Engineer: The site on this anti-sigma factor from Spirosoma mixes hydrophobic side chains, exposed backbone and charges of both signs across its strands and loops. How does a nanobody cover such a surface while satisfying the polar groups it buries?

The target sequence: MKPFRTLLVLLLAVISLQACTPKMTFLNSTIAPAATGTIRVKKDKNANYVVNVDVANLAPSKNLDPPKTTYLVWMESNDRTVRKLGQLTPSGKALEAKLAATAVANPDVVFISAEDNAEVEYPAGPTVLTTRK

The starting nanobody: DVQLVESGGGLVQAGGSLRLSCAASGFTFSDYYMYWGRQAPGKGREWVSGINRNGSSTYYADSVKGRFTISRDNAKNTLYLQMNNLKPEDTALYYCARFNPGEIGNHYWGQGTQVTVSS

Backbone model:
């Protein structure tokens, strides 16, 4: 049996393992200590990045001290540019929220701020969850 | 110790101008986004304007767009707010703050400088 076939199977297994692993995980937060979440990133056919954000146990923004109107999700890419990805509204017993957004750059950091206004183009309120170590 | 020291406030008549400064020390200024906030008597703190690390992007609350200009000089570790066409409703204690996008928590604040706009 040729060693090339064994090498190909090992290469395919490595690729498959990477595809099942989220790109990033939100760190423990003193502001949102029960909250958890993951970020998955996938290229589309146009070479854009589809960013999927999933959170659980994220208390409603109105329950923060001081209360806030909404959560906004942001990314920072390697070029140090900050972009808004969208809004999250936790709901249900597990306080879950999901966001899928398309970005022109690969996210290096994803973070969630609590804001008084969903229309801000700049994270003005506190960061409640982040992947920044 | 991290320090943010605001200056340039004062009493000015409506329609006038002021330039606020915020001197930063104790941290690498160019690594941080900076912003100005204000607190009027009897009101909560309001976000006013922000600027990215190198100054290439600036942001404004709707209430100050077209009248206020934020800028920074990273060689001097100083943040600025040029305030033109001032109105009595701009009367507030103005503070600068730093934040690193994605850093958990609230911003670090200065002590503030008082701006009073008379009619």

Analyst: All structures and binding outcomes here come from computation, not measurement. Numbering is sequential along each chain, not by an antibody scheme. Initially, binder Tyr33, Trp47, Tyr59 and Phe99 gather around Tyr122 in a target loop, while CDR3 runs along target Thr127 to Thr130. Each round modifies the template, meaning the best design so far.

Engineer: Compare p.Arg53Lys/p.Gly105Leu with the starting template. Which binds more tightly?

Analyst: The template, by a wide predicted margin. Its CDR2 Arg53 forms a salt bridge with target Glu76, and its CDR3 Gly105 pairs backbone to backbone with target Thr127. The variant has no reliable pose. Leucine may crowd that pairing, but the two effects cannot be separated.

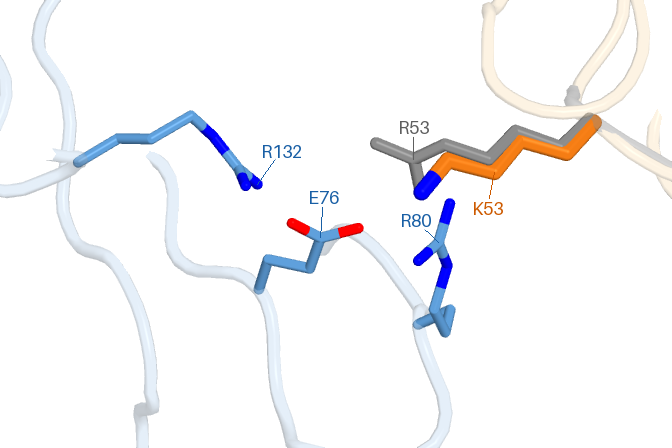
The p.Arg53Lys substitution overlaid on the template's pose, with the old side chain gray, the new one orange, and target Glu76, Arg80 and Arg132 blue. Each close-up shows one of several predicted models, with close polar atoms joined by dashes; the text counts only contacts that most of the models share.

Engineer: Does p.Phe99Gln/p.Ile104Tyr tend to improve or spoil binding?

Analyst: It is predicted to spoil it badly. In the template's CDR3, Phe99 rests against target Tyr122 and Pro123, and Ile104 lies along target Thr127 to Thr130. The variant cannot be placed with confidence, perhaps because glutamine offers less hydrophobic surface or tyrosine needs more room.

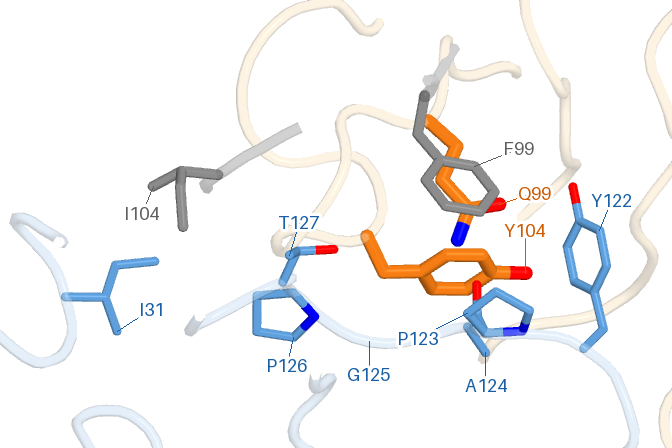
The p.Phe99Gln/p.Ile104Tyr variant overlaid on the template's pose, beside target Ile31 and Tyr122 to Thr127.

Engineer: Does p.Tyr33Arg/p.Ile104Pro make the binder stickier?

Analyst: No, far less sticky in the model. Binder Tyr33, in CDR1, normally meets target Val82 and Tyr122. Arginine would bring charge there, while proline would shorten binder position 104 and constrain its backbone. No dependable pose shows which matters more.

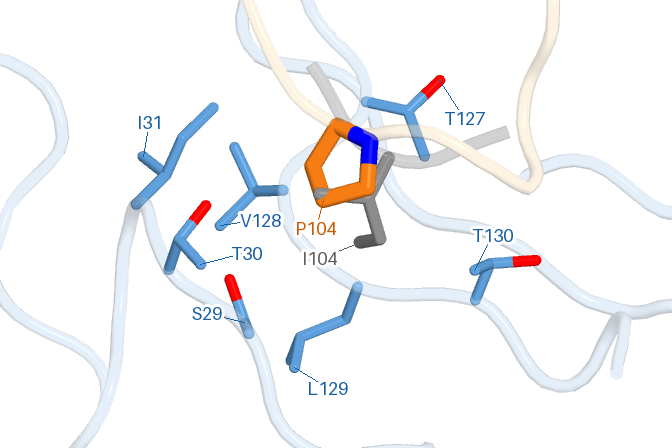
The p.Ile104Pro substitution near target Ile31 and Thr127 to Thr130.

Engineer: Is p.Phe99Ile a gain or a loss?

Analyst: A predicted loss. The binder gives up the ring that lies against target Tyr122 and Pro123, and isoleucine's placement is uncertain. Since isoleucine is also hydrophobic, the ring's shape or reach probably matters.

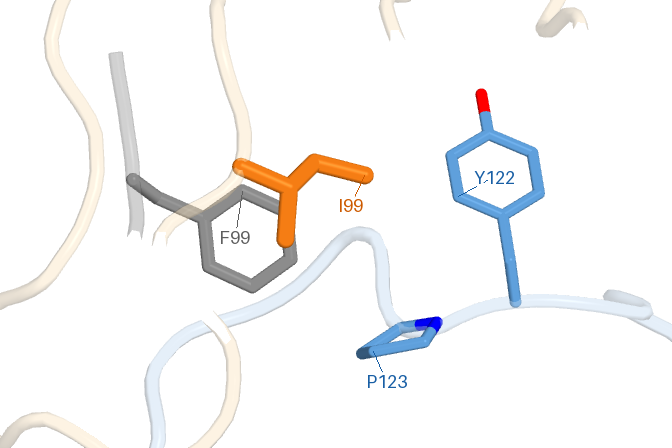
The p.Phe99Ile substitution beside target Tyr122 and Pro123.

Engineer: After p.Tyr35Asn/p.Asn106Ser, does the nanobody bind more or less avidly?

Analyst: More avidly, the prediction suggests, so this becomes the template. In CDR1, Tyr35 only grazes target Ala124, whereas Asn35 sits against target Tyr122 and hydrogen-bonds to it. Binder position 106 loses a faint contact with target Pro126, and binder Phe99 gains target Phe111. The compact amide may fit better, though this round cannot credit either substitution alone.

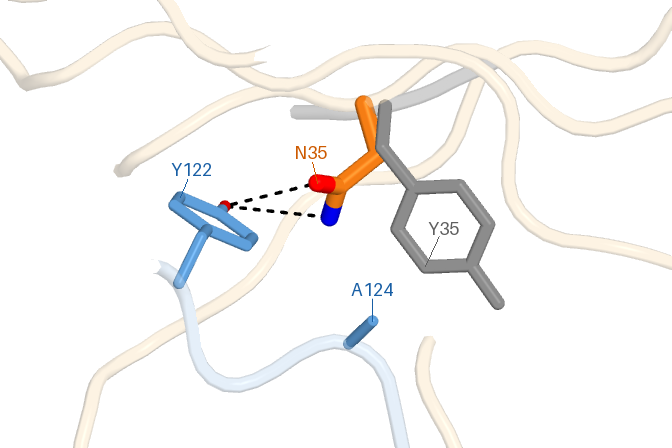
The p.Tyr35Asn substitution beside target Tyr122 and Ala124.

Engineer: Which binds more tightly, p.Phe99His/p.Pro101Glu or the new template?

Analyst: The template is predicted to, by far. Its Phe99 and Pro101 share target Phe111, and Pro101 also touches target Val82 and bonds through its backbone to target Arg132. The variant finds no convincing pose; more polar side chains plausibly suit this hydrophobic patch poorly.

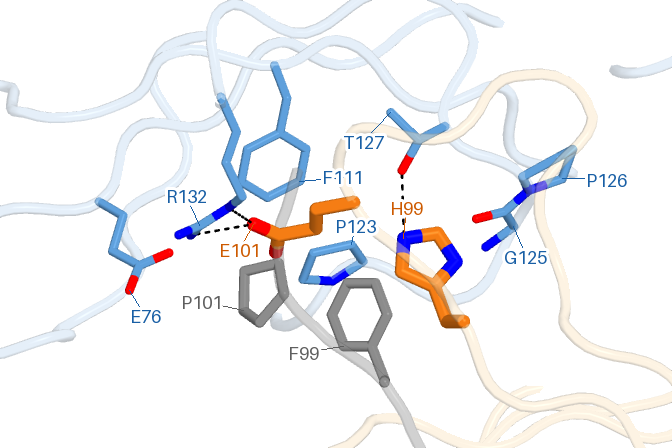
The p.Phe99His/p.Pro101Glu substitutions near target Glu76, Phe111, Pro123 and Arg132.

Engineer: Does p.Asn35Tyr alone improve or spoil binding?

Analyst: It tends to spoil it in the model. The restored tyrosine touches target Tyr122 without the hydrogen bond. Binder Phe99 loses target Phe111, although binder His107 gains a bond to the backbone of target Ala124. With binder Ser106 unchanged, this isolates a benefit from Asn35.

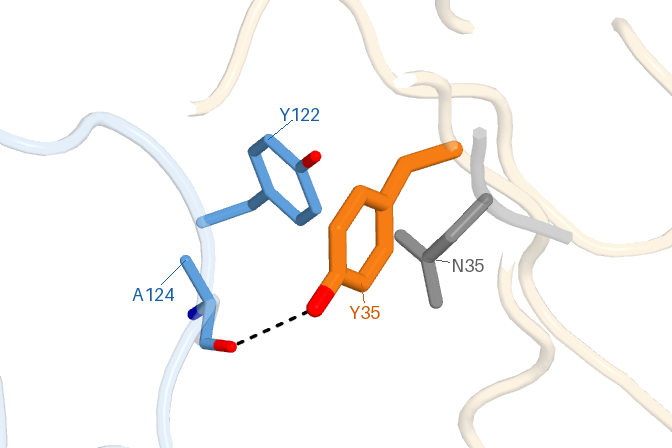
The p.Asn35Tyr substitution beside target Tyr122 and Ala124.

Engineer: Is the binder stickier with p.Asp31Asn/p.Asn35Tyr?

Analyst: No, it is expected to be much less sticky. Binder position 31, in CDR1, loses its light touch on target Arg80, and binder Tyr35 merely brushes target Tyr122 and Ala124. Binder Arg53 leaves target Glu76 and Arg80, and binder Phe99 leaves target Phe111. New contacts elsewhere in CDR3 apparently cannot compensate.

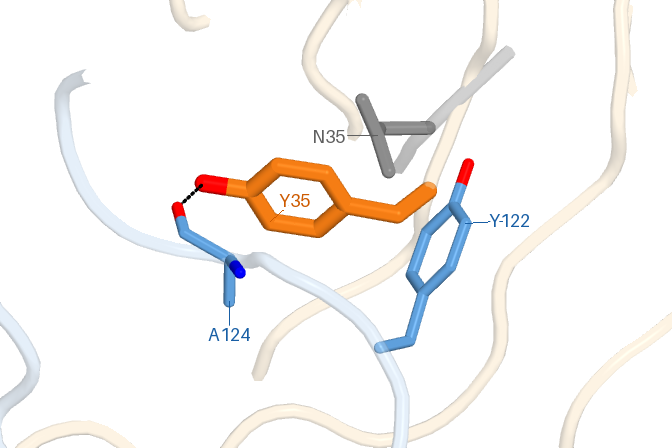
The p.Asn35Tyr substitution of this pair, with target Tyr122 and Ala124.

Engineer: Would you call p.Ile104Val/p.His107Val a gain or a loss?

Analyst: Seemingly a loss, as computed. Binder Val104 keeps target Ile31 and Thr127 but loses isoleucine's contacts with Val128, Leu129 and Thr130. Binder His107 skims target Pro123 to Gly125, where valine makes no lasting contact. Shorter reach at 104 is a plausible cause, though contacts also shift elsewhere.

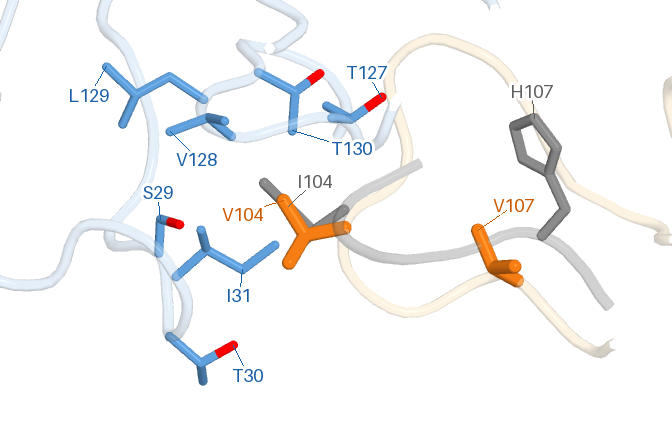
The p.Ile104Val/p.His107Val substitutions with target Ile31 and Thr127 to Thr130.

Engineer: After p.Tyr59Glu/p.His107Asn, is binding more or less avid?

Analyst: Far less avid, by prediction. Binder Tyr59, in CDR2, leans on target Glu121 and Tyr122, so glutamate would replace a ring with a charge that Glu121 may repel. Without a trustworthy pose, the part played by binder Asn107 is unclear.

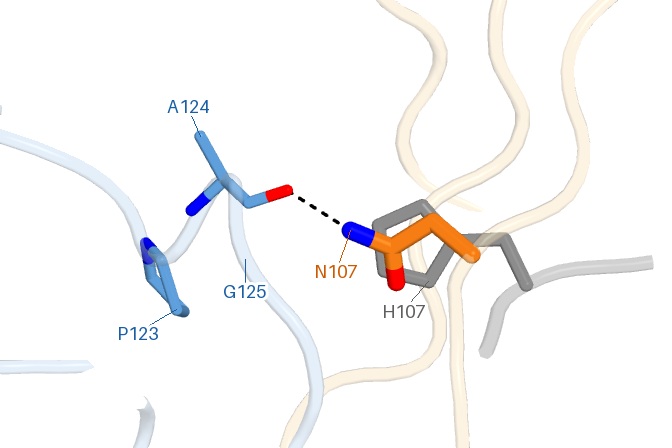
The p.His107Asn substitution near target Pro123, Ala124 and Gly125.

Engineer: Between p.Tyr33Val/p.Gly105Met and the template, which holds more tightly?

Analyst: The template, with a large computed advantage. Valine removes the ring touching target Val82 and Tyr122, and methionine adds bulk where the binder's backbone meets target Thr127. Either could explain why the variant has no settled pose.

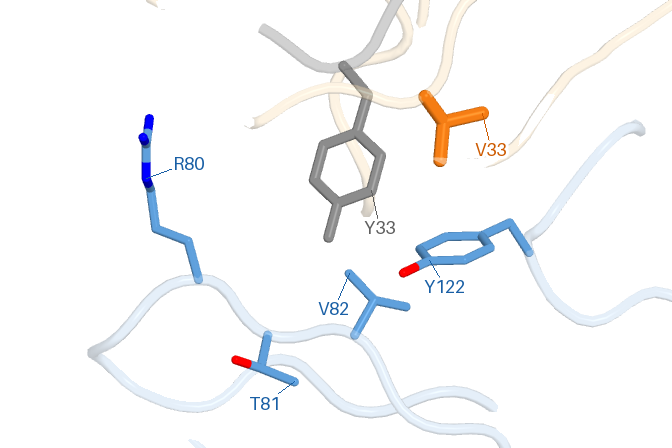
The p.Tyr33Val substitution near target Arg80, Thr81, Val82 and Tyr122.

Engineer: Does p.Tyr33Ala tend to improve binding or spoil it?

Analyst: It spoils predicted binding severely. Alanine still touches target Tyr122 but misses Val82, and binder Asn35 loses its hydrogen bond to that tyrosine. Binder position 33 seems to need a side chain that spans the target's strand and loop.

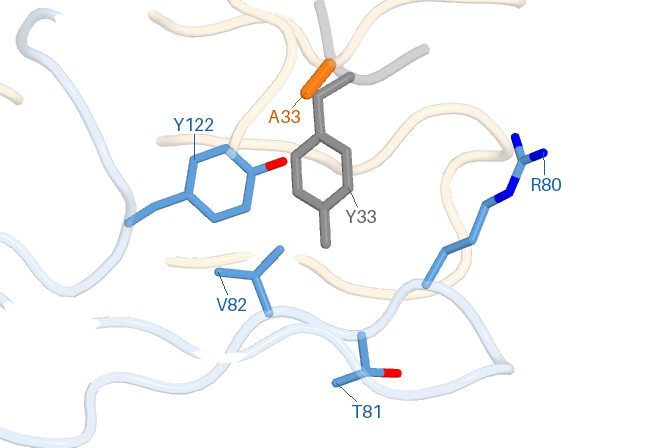
The p.Tyr33Ala substitution near target Arg80, Thr81, Val82 and Tyr122.

Engineer: Does p.Arg53Tyr/p.Tyr59Leu make it stickier?

Analyst: No, far less sticky as modelled. Binder Arg53 engages target Glu76 and Arg80, while tyrosine there finds no stable partner. Binder Leu59 keeps target Tyr122 but loses Glu121. Binder Asn35, Trp47 and Pro101 also shed contacts, suggesting a disturbance across the interface.

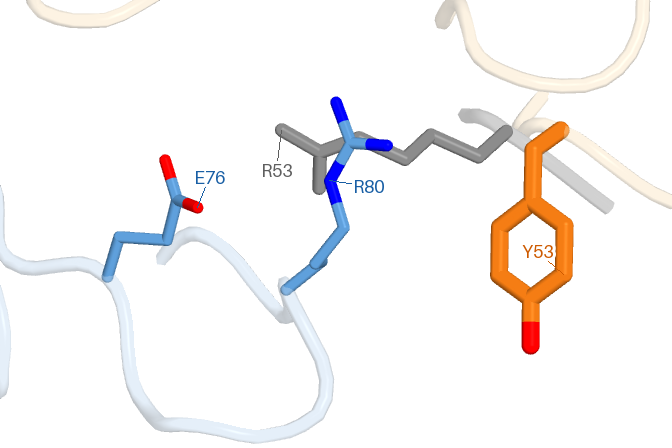
The p.Arg53Tyr substitution beside target Glu76 and Arg80.

Engineer: Is p.Arg53Asp/p.Ile104Pro a gain or a loss?

Analyst: A loss, the model suggests. Binder Asp53 forms a salt bridge with target Arg80 in place of arginine's with Glu76, and binder Ser57 gains a hydrogen bond to target Thr81. Binder Pro104, however, retains only target Thr130 from isoleucine's broad footprint, which may outweigh the new polar contacts.

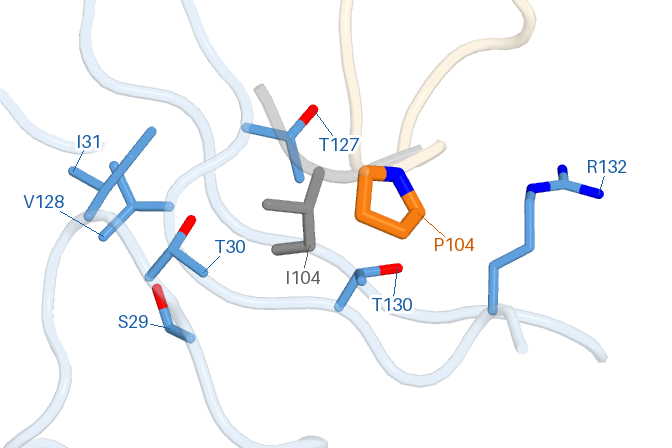
The p.Ile104Pro substitution near target Ile31, Thr127, Val128 and Thr130.

Engineer: With p.Tyr33Arg/p.Ile104Tyr, does it bind more or less avidly?

Analyst: Much less avidly, in the prediction. Charge beside target Val82 and Tyr122 may be unwelcome, as may a bulky ring where isoleucine fits against target Ile31 and Thr127 to Thr130. The pose is too uncertain to distinguish these explanations.

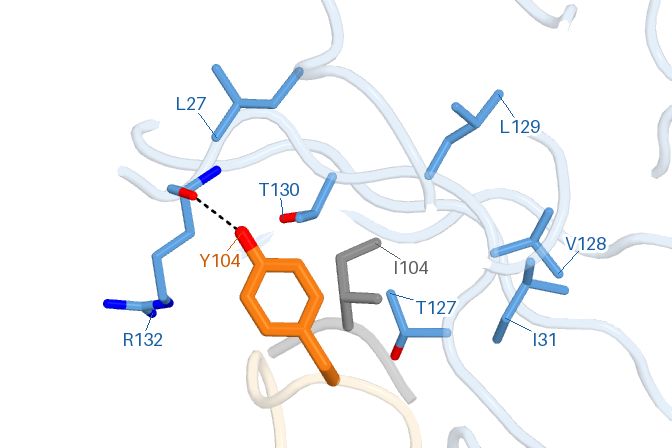
The p.Ile104Tyr substitution near target Leu27, Ile31 and Thr127 to Thr130.

Engineer: Compare p.Tyr59Leu alone with the template. Which binds more tightly?

Analyst: The template does, as computed. Leucine keeps target Tyr122 and exchanges Glu121 for Val120. New backbone bonds appear elsewhere, but binder Asn35 loses target Tyr122 and binder Phe99 loses target Phe111. The ring at binder position 59 may help seat the target loop.

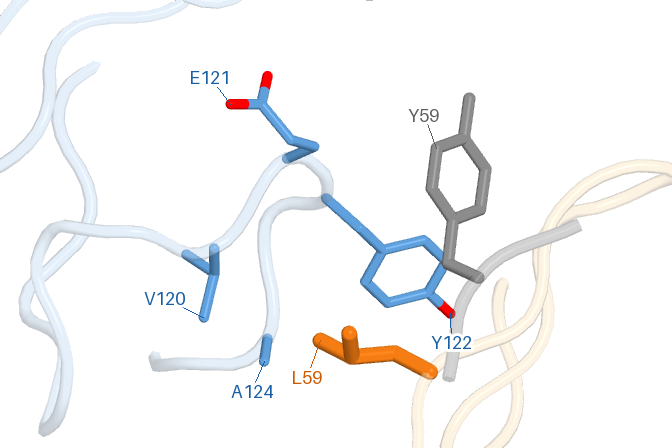
The p.Tyr59Leu substitution near target Val120, Glu121, Tyr122 and Ala124.

Engineer: Does p.Arg53Asp alone improve or spoil binding?

Analyst: It is predicted to improve it, and it joins the template. Binder Arg53 pairs with target Glu76 but sits near the like charges of target Arg80 and Arg132. Aspartate stays against Arg80 and forms a salt bridge with it, probably turning repulsion into attraction. Binder Tyr33 and Ser57 gain hydrogen bonds to target Thr81, though binder Asn35 loses its bond to target Tyr122. This implicates proline in the p.Arg53Asp/p.Ile104Pro loss.

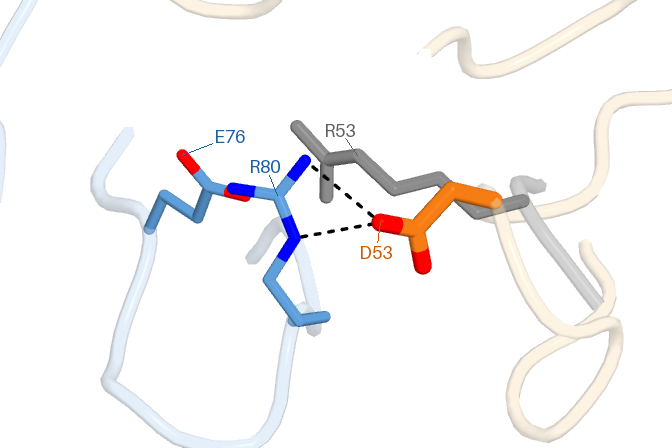
The p.Arg53Asp substitution beside target Glu76 and Arg80.

Engineer: Does p.Asn35Tyr/p.Ser106Asn make that template stickier?

Analyst: No, it is modelled as far less sticky. Binder Tyr35 keeps contact with target Tyr122 and adds a bond to the backbone of Ala124, while binder position 106 still grazes target Pro126. Those local contacts do not explain the drop. Binder Tyr33, Asn52 and His107 all lose hydrogen bonds to the target's backbone, so the nanobody may sit differently.

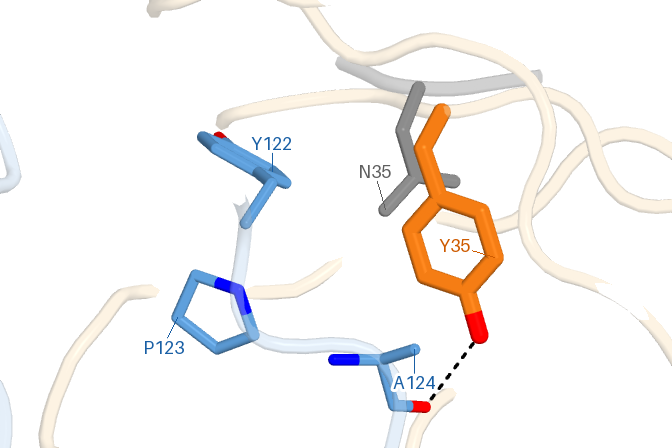
The p.Asn35Tyr substitution near target Tyr122, Pro123 and Ala124.

Engineer: Which design ranks best overall?

Analyst: The one carrying p.Tyr35Asn/p.Arg53Asp/p.Asn106Ser. Its predicted binding is far better than the starting nanobody's, with moderate confidence in the interface.

Its sequence: DVQLVESGGGLVQAGGSLRLSCAASGFTFSDYYMNWGRQAPGKGREWVSGINDNGSSTYYADSVKGRFTISRDNAKNTLYLQMNNLKPEDTALYYCARFNPGEIGSHYWGQGTQVTVSS

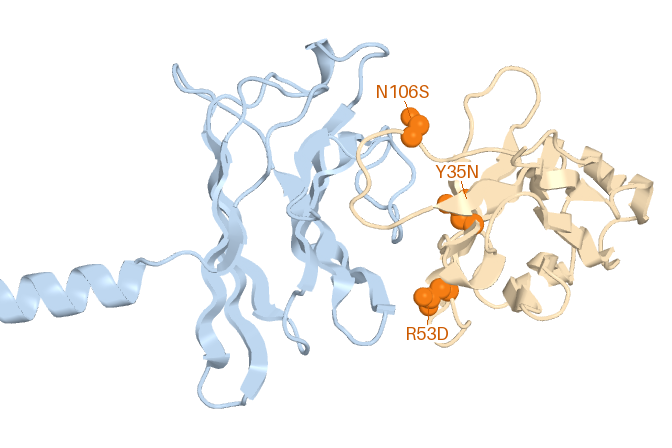
The whole final complex, with the target pale blue, the binder pale orange and the side chains that differ from the start as orange spheres.

Engineer: What does this target want from a binder?

Analyst: The predictions favor an aromatic cradle for target Tyr122, built from binder Tyr33, Trp47, Tyr59 and Phe99, with compact Asn35 alongside. Single substitutions support each of these except Trp47, which is never varied. They also favor aspartate at binder position 53, facing target Arg80. Binder Ser106 is carried along without an isolated benefit.

In CDR3, they favor Pro101 against target Val82 and Phe111, Ile104 reaching across target Ile31 and Thr127 to Thr130, and Gly105 pairing with the backbone of target Thr127. These preferences rest on paired substitutions, so they are less certain.

On the binder, the predictions argue against trading the rings at 33, 59 or 99 for smaller aliphatic side chains, putting tyrosine at 35, or putting proline at 104. They also disfavor arginine at 53 relative to aspartate: even a residue with a salt bridge has to be judged against all the charges around it.